# Design review: a minibinder against 2-oxoacid:ferredoxin oxidoreductase subunit gamma

Target, from Eubacteriales: MQHRVIISGFGGQGVVSAGRILAYCGMIEDKKVSCLPSYGPEMRGGTANCHVIVSDEDFGSPVLNSATALIAMNNPSLEKFESVVEEGGIIIADSSLVDKKPSRKDIKVCYVPATNKAFEMGNAAFANIILLGKLIGETGIVSEDNFENALYKILSQNKHHLIPAEMEALKYGIEYKE

Starting minibinder, 68 residues: SIKVFIEAAKKLIRQYLNGEISYEELMKLIEKLVKEAIKDDGEDEDEYTIEKYYTIFYYYLFKFEKQQ

A model of the two together, with the target as the first chain:
């Protein structure tokens, strides 16, 4: 099984951070992984995306021509990358920040109010964790069990007290139904 | 504080949407506001904390754009 994920949004929205977490989970699971970040002309004023591969088998290039999944955190990302999603693939969009709808009939499109929910939980930084949770629930790209270990490795020590709440956010995303 | 950041960000967003400042000017001012909010709260200027404030900013930018 090979998962090819594009995570895309504005610079500063945690796009690259989400990609790193996902790739690290795959690495803990002994998968072949890559995470290739890309930034627009202005870091925080432009666009950002991350191409993540999590694969049982070796692969040649970290650059994606097609994706099995798209996480869209703004309307421009959905518009730019919806055509890159292969038939039978999935789009996960943050409905708190995305109101456009793709015209595709051959893919699954999931809207998750991730930023709204993160606000309810008291920390906007939980939004990308909720989106990753939805991806895990829909695709099984990585196991929930390894995610907590990944957070302990990726987050600085002064953020480790947030990890129980991060795992609640992940579970919300895993279980979310429209 | 996050409340002070939110109110200041909303003000800047309204100025942008009213045509008083450009998008480029908005983004420069938001970057400064994020740094001030982090310093005022005694937080580390790390990737996690920066992303928290930018997520808040983009949420209100989207919300106000829809209200036009």

The site includes a glycine-rich target loop from Phe10 to Gly14, a largely nonpolar patch around Thr115, Phe119 and Ala124, and a loop from Ser96 to Asp99. Target Arg20, Arg44 and Lys159 supply positive charge. The binder engages mainly through helix 3, with help from the preceding loop and helix 2.

All structures and binding outcomes described here are computed rather than measured. Each round mutates the incumbent, the best design so far, and is compared with it.

## 1. Lys52 to Glu

Binder Lys52, in helix 3, rests against target Ala125. With the charge reversed, predicted affinity decreases, and Lys52 stays.

The glutamate touches target Asn123 instead. Binder Thr49 gains a hydrogen bond to target Lys159, but binder Asp44, Asp46 and Tyr48 lose their polar links to target Asn158, Lys159 and Asn123, respectively. Extra negative charge may unsettle this already acidic stretch.

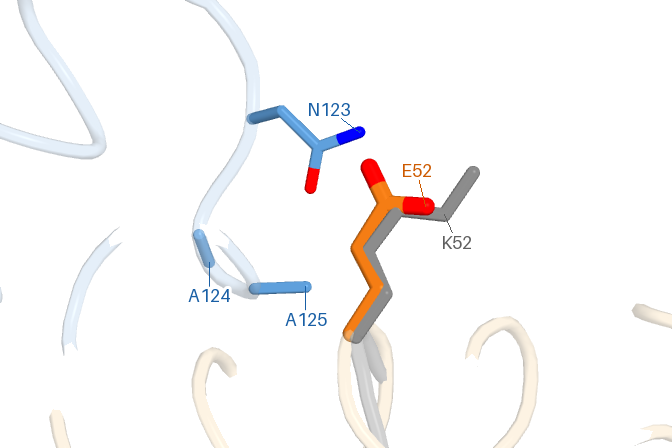
Lys52 to Glu, with the old side chain gray, the new one orange, and target Asn123, Ala124 and Ala125 blue. Here and below, any dashes link polar atoms that lie close in one sampled model; a bond that most other predictions lack is treated as absent in the text.

## 2. Tyr59 to Glu

Binder Tyr59, further along helix 3, lies against target Ser96, Thr115 and Phe119 and hydrogen-bonds to Asn116. The glutamate variant is predicted to bind far worse and is dropped.

No reliable bound arrangement emerges. The likely cause is the cost of burying a charge against a largely nonpolar surface.

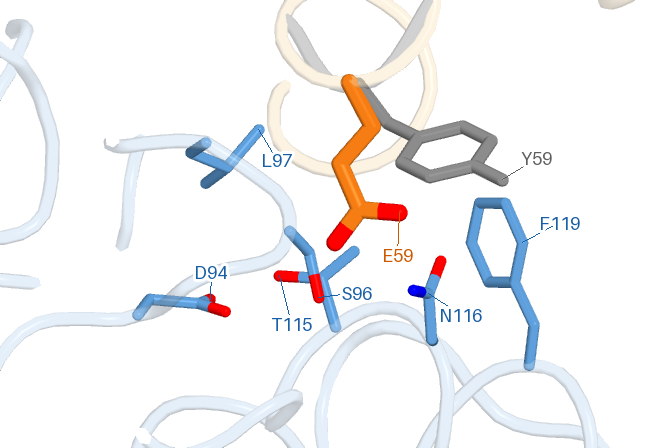
Tyr59 to Glu, overlaid on the incumbent's pose, near target Ser96, Thr115, Asn116 and Phe119.

## 3. Phe62 to Trp

Binder Phe62, late in helix 3, covers the target loop from Ser96 to Asp99. Tryptophan leaves predicted binding about the same and is not adopted.

It hydrogen-bonds to the backbone of target Ser96 and still touches Leu97 and Asp99, but not Val98. Binder Tyr23 also stops resting on target Gly45, so gains and losses may cancel.

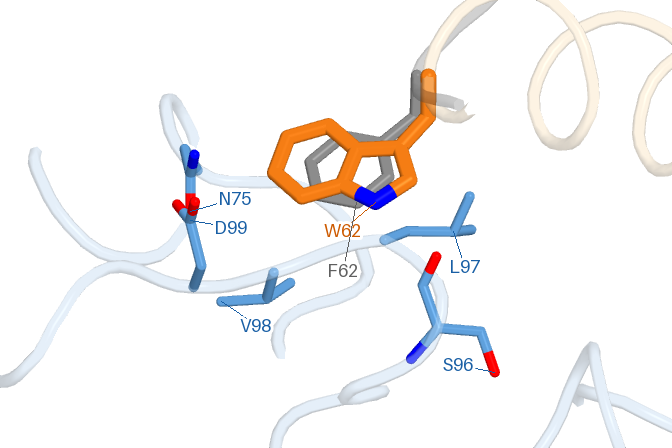
Phe62 to Trp beside target Asn75 and the Ser96 to Asp99 loop.

## 4. Ile56 to Leu

In the middle of helix 3, binder Ile56 sits against target Phe119 and Ala124. The modelled interface deteriorates sharply with leucine, so Ile56 remains.

The variant cannot be placed on the target with confidence. Because the two residues are isomers, shape probably matters: isoleucine branches next to the backbone and may fill a space that leucine cannot match.

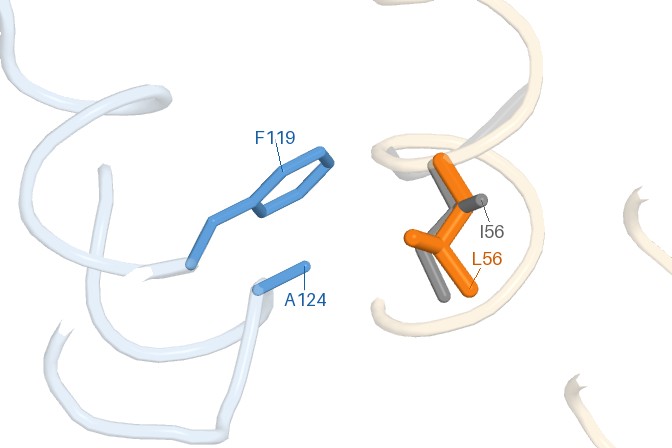
Ile56 to Leu with target Phe119 and Ala124.

## 5. Tyr48 to Trp

Binder Tyr48, early in helix 3, hydrogen-bonds to target Asn123 and Glu166 and nestles among Ala125, Leu155, Lys159 and Leu162. The tryptophan variant is a poorer predicted binder and is set aside.

The larger ring keeps target Leu155 and shifts to Ile21 and Ile129, while binder Thr49 gains a hydrogen bond to target Lys159. These contacts apparently do not replace the hydrogen bonds that tyrosine makes.

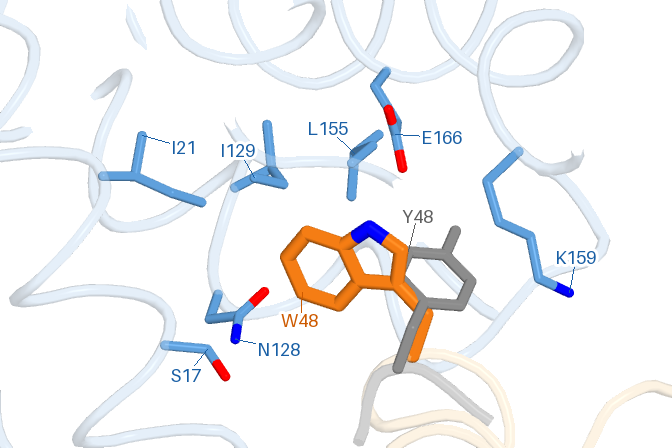
Tyr48 to Trp among target Ile21, Ile129, Leu155, Lys159 and Glu166.

## 6. Asp44 to Ala

Binder Asp44, in the loop before helix 3, hydrogen-bonds to target Asn158. Predicted affinity is essentially unchanged with alanine, and the incumbent stands.

Ala44 makes no lasting target contact, while binder Thr49 picks up a hydrogen bond to target Lys159. The original bond seems either minor or easily offset.

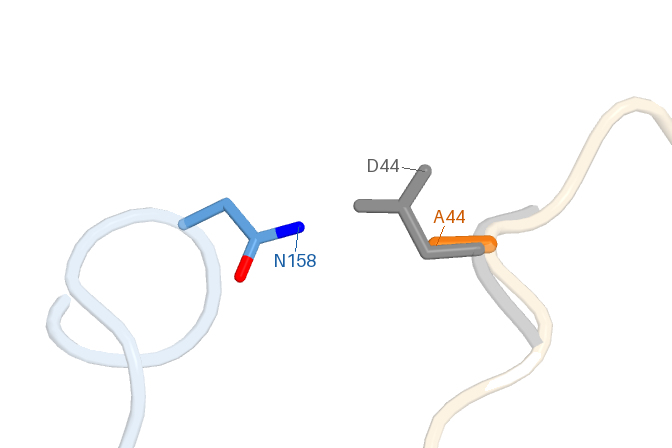
Asp44 to Ala near target Asn158.

## 7. Glu47 to Thr and Tyr60 to Phe

On helix 3, binder Glu47 forms a salt bridge with target Arg20, and binder Tyr60 leans on target Phe119. The double mutant is predicted to bind about as well as the incumbent, and neither mutation is kept.

Thr47 only grazes target Ser17, Phe60 only grazes target Phe119, and binder Tyr23 loses its hydrogen bond to the target Gly45 backbone. The salt bridge may be dispensable, though one mutation could mask the other.

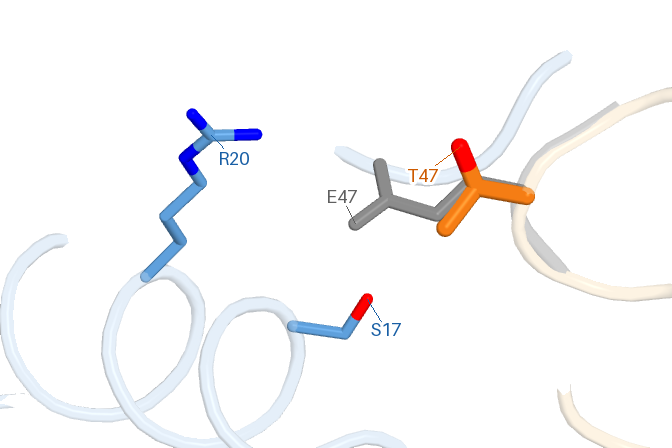
Glu47 to Thr with target Ser17 and Arg20.

## 8. Tyr54 to Met

Binder Tyr54, on helix 3, lies over Gly12 in the target's glycine-rich loop. Predicted affinity increases with methionine, and this variant becomes the incumbent.

Met54 keeps that contact, while target Gly45 loses its backbone hydrogen bond to binder Tyr23 and its contact with binder Met27. The contacts do not explain the gain, though a flexible side chain may follow the loop more closely than a rigid ring.

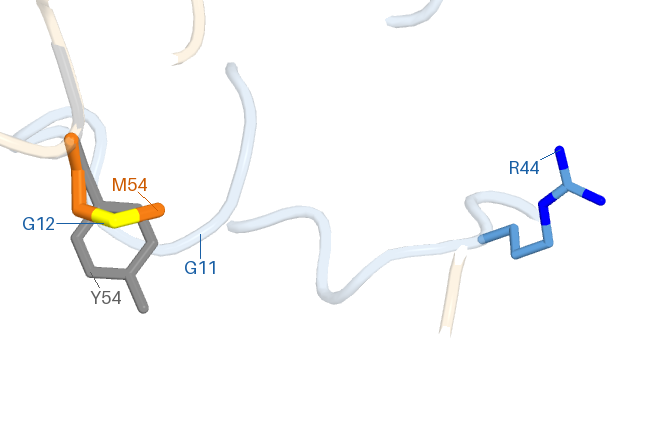
Tyr54 to Met beside target Gly11, Gly12 and Arg44.

## 9. Glu51 to Asp

Binder Glu51, also on helix 3, touches target Gly14 and hydrogen-bonds to Ser17. Shortening it is predicted to impair binding, so glutamate stays.

Asp51 contacts target Gly12 and Gly14 but loses the bond to Ser17, probably because its carboxylate no longer reaches that far.

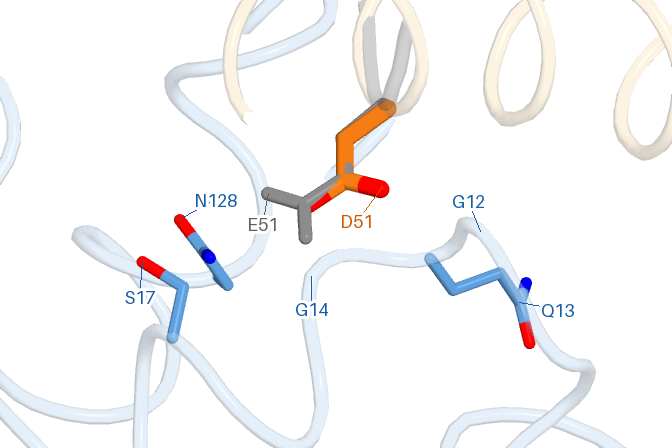
Glu51 to Asp near target Gly12, Gly14, Ser17 and Asn128.

## 10. Tyr59 to Leu

In the incumbent, binder Tyr59 contacts target Thr115 and Phe119 and hydrogen-bonds to Asn116. The modelled interface improves with leucine, which is carried forward.

Leu59 gives up the hydrogen bond and fits against target Leu97, Thr115 and Phe119. Binder Ile6 now reaches target Phe119, while binder Lys52 leaves target Ala125. A compact hydrophobic residue may let the binder settle more snugly onto the nonpolar patch.

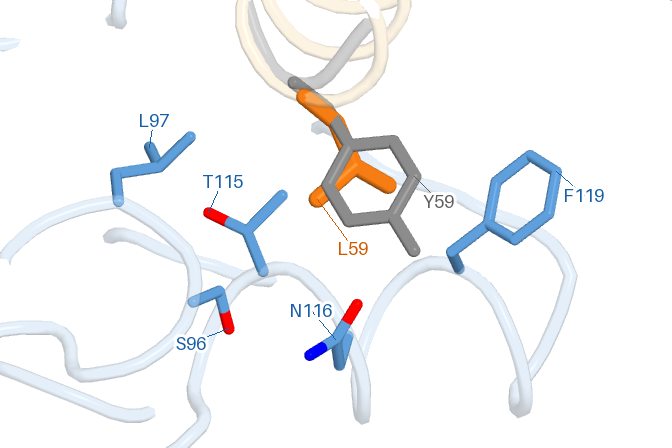
Tyr59 to Leu among target Leu97, Thr115, Asn116 and Phe119.

## 11. Tyr60 to Phe and Phe62 to His

Binder Tyr60 now only brushes target Phe119, and binder Phe62 contacts target Ser96, Leu97 and Asp99. Together the mutations give a better predicted binder, and both join the incumbent.

Phe60 makes fuller contact with target Phe119, while His62 retains only target Leu97. Removing a hydroxyl may suit the nonpolar patch, and histidine may suit the partly polar loop, but neither mutation can be credited alone.

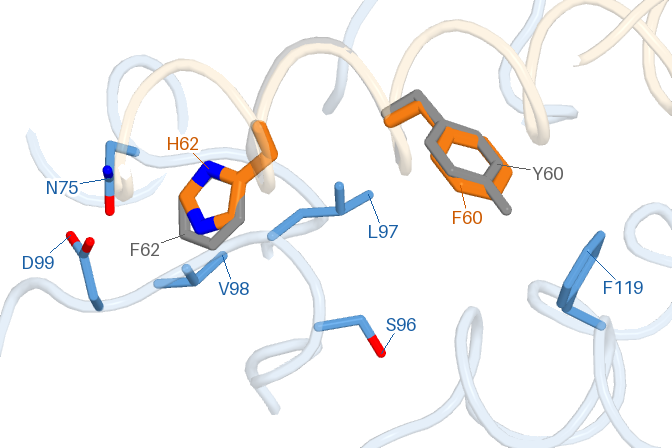
Tyr60 to Phe and Phe62 to His with target Phe119 and the Ser96 to Asp99 loop.

## 12. Glu47 to Asp and Phe60 to Tyr

Binder Glu47 pairs with target Arg20, and binder Phe60 rests on target Phe119. This variant is predicted to bind worse and is discarded.

Asp47 has no persistent target contact, and Tyr60 only skims target Phe119. Target Arg44 also loses its contact with binder Tyr23 and its salt bridge with binder Glu65. The shorter acid, the restored hydroxyl or both could be responsible.

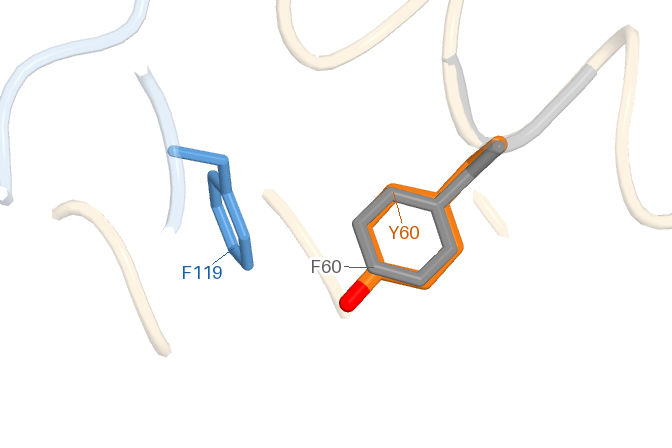
Phe60 to Tyr beside target Phe119.

## 13. Glu51 to Asp

Binder Glu51 now touches target Gly12 as well as Gly14, and still hydrogen-bonds to Ser17. In this background aspartate makes little difference to predicted affinity, and the incumbent is retained.

Asp51 touches only target Gly12, and binder Tyr23 and Glu65 let go of target Arg44. However, binder Thr55 gains a hydrogen bond to the target Gly12 backbone, which may provide compensation missing in round 9.

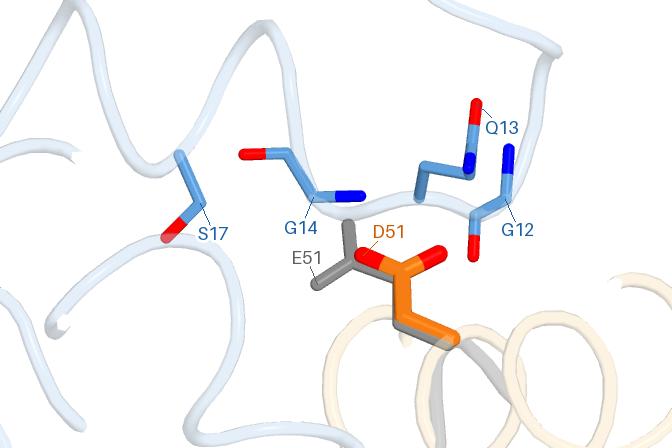
Glu51 to Asp with target Gly12, Gln13, Gly14 and Ser17.

## 14. Leu59 to Phe

Binder Leu59 sits against target Thr115 and Phe119. Predicted affinity decreases steeply with phenylalanine, so leucine stays.

The ring adds target Ser96, Leu97 and Asn116 to those contacts, but binder Ile6 loses target Phe119 and binder Thr55 loses target Thr115. It may prop the surfaces apart, bringing nearly tyrosine's bulk without its hydrogen bond. Touching more of the target does not guarantee a better fit.

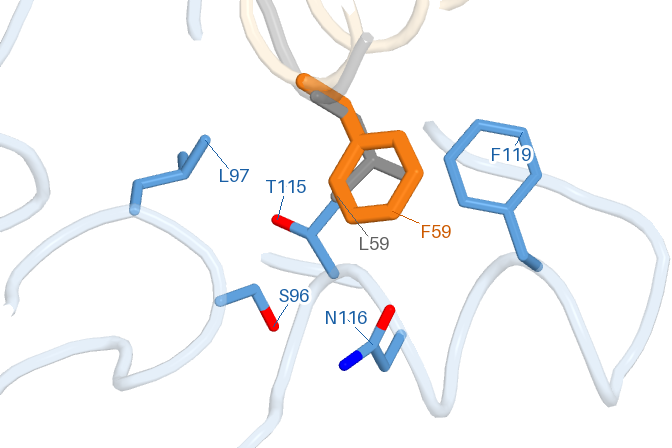
Leu59 to Phe among target Ser96, Leu97, Thr115, Asn116 and Phe119.

## 15. Thr49 to Asn and Glu51 to Asp

Binder Thr49, early in helix 3, lightly brushes target Lys159, while binder Glu51 meets target Gly12, Gly14 and Ser17. Predicted binding holds about level, and neither mutation is adopted.

Asn49 remains just as marginal, Asp51 keeps only target Gly12, and binder Asp44 loses its bond to target Asn158. Binder Thr55 again hydrogen-bonds to the target Gly12 backbone, possibly offsetting the losses.

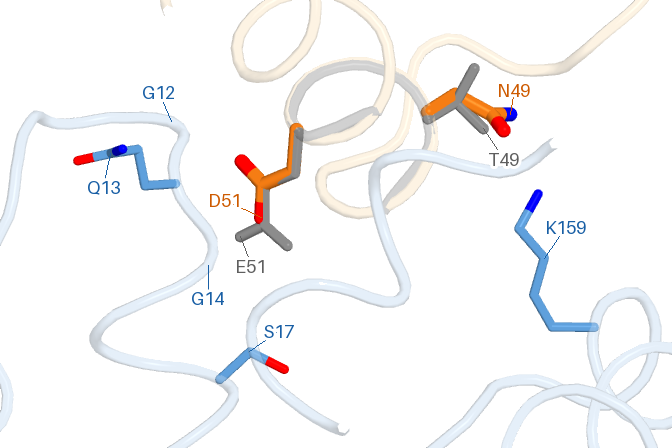
Thr49 to Asn and Glu51 to Asp near target Gly12, Gly14, Ser17 and Lys159.

## 16. Val4 to Pro

Binder Val4, in helix 1, has no stable contact with the target. The modelled interface is about as good with proline, and the incumbent is unchanged.

Pro4 does not engage the target either. Proline usually disrupts helices, but is probably tolerated this close to the start of one.

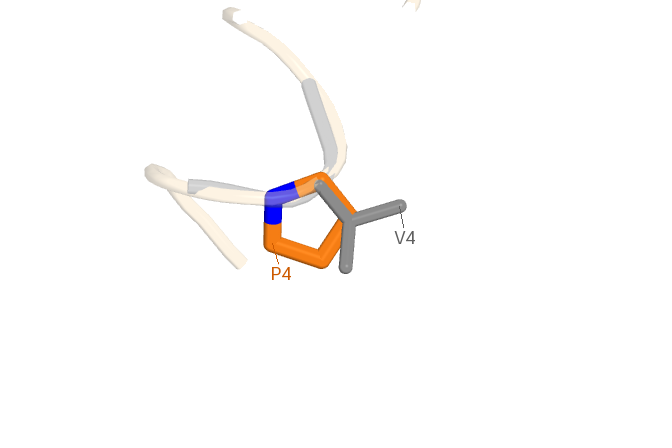
Val4 to Pro, with no target residue close enough to show.

## 17. Asp44 to Asn and His62 to Ile

Binder Asp44 hydrogen-bonds to target Asn158, and binder His62 lies against target Leu97. The pair of mutations is predicted to impair binding and is dropped.

Asn44 only grazes its partner, while Ile62 keeps target Leu97. Target Arg44 trades binder Tyr23 and Glu65 for a salt bridge with binder Glu31. Binder Glu51 leaves target Gly12, and binder Lys52 regains target Ala125. The earlier tolerance of Ala44 points tentatively to Ile62, but this round cannot separate the two.

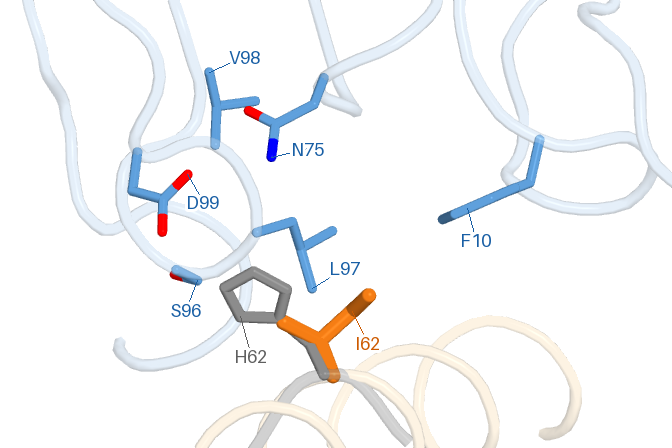
His62 to Ile near target Phe10, Asn75 and the Ser96 to Asp99 loop.

## 18. Ala8 to Lys and Glu51 to Asp

Binder Ala8, in helix 1, makes no sustained target contact, while binder Glu51 engages target Gly12, Gly14 and Ser17. Predicted affinity stays about the same, and neither mutation is carried forward.

Lys8 finds no regular partner, and Asp51 again keeps only target Gly12, whose backbone bonds to binder Thr55. Target Arg44 switches from binder Tyr23 and Glu65 to binder Glu31. These exchanges appear to balance.

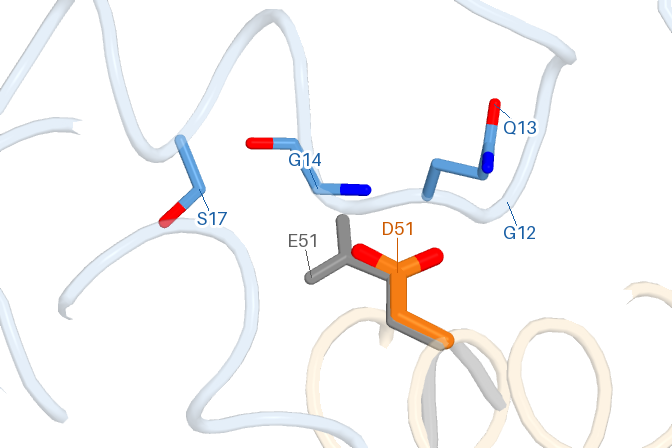
Glu51 to Asp beside target Gly12, Gln13, Gly14 and Ser17.

## The final design and what the target favors

The best design overall is the incumbent from round 11: SIKVFIEAAKKLIRQYLNGEISYEELMKLIEKLVKEAIKDDGEDEDEYTIEKYMTIFYLFLHKFEKQQ

It carries Tyr54 to Met, Tyr59 to Leu, Tyr60 to Phe and Phe62 to His. It is predicted to bind far better than the start, and its interface is modelled with confidence.

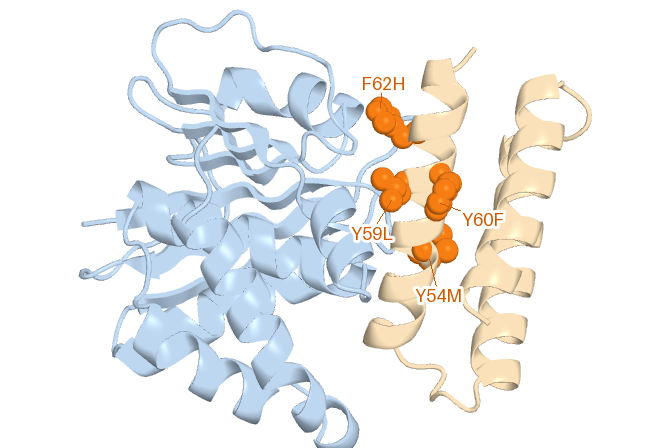
The final complex, with the target pale blue, the binder pale orange and the side chains that differ from the start as orange spheres.

The predictions favor a helix with closely fitted nonpolar side chains facing target Thr115, Phe119 and Ala124: binder Ile56 and Leu59, supported by Ile6 and Thr55. Binder Phe60 and His62 are favored as a pair. At the target's glycine-rich loop, methionine is preferred to tyrosine at binder position 54. Binder Tyr58 also contacts that loop, though no round tests it.

Among polar contacts, the predictions favor binder Tyr48, bonded to target Asn123 and Glu166, and binder Glu51, bonded to target Ser17. Aspartate matches glutamate there only in the later background. Binder Asp46, Glu47, Glu65 and Lys66 complement target Lys159, Arg20, Arg44 and Asp99, respectively, but their individual value is unresolved. Binder positions 4, 8 and 49 appear tolerant, as does alanine at 44.

The predictions weigh most heavily against glutamate or phenylalanine at binder position 59 and leucine at 56, and also against tryptophan at 48 and glutamate at 52. Around target Phe119, they favor side chains that are matched in shape as well as hydrophobic.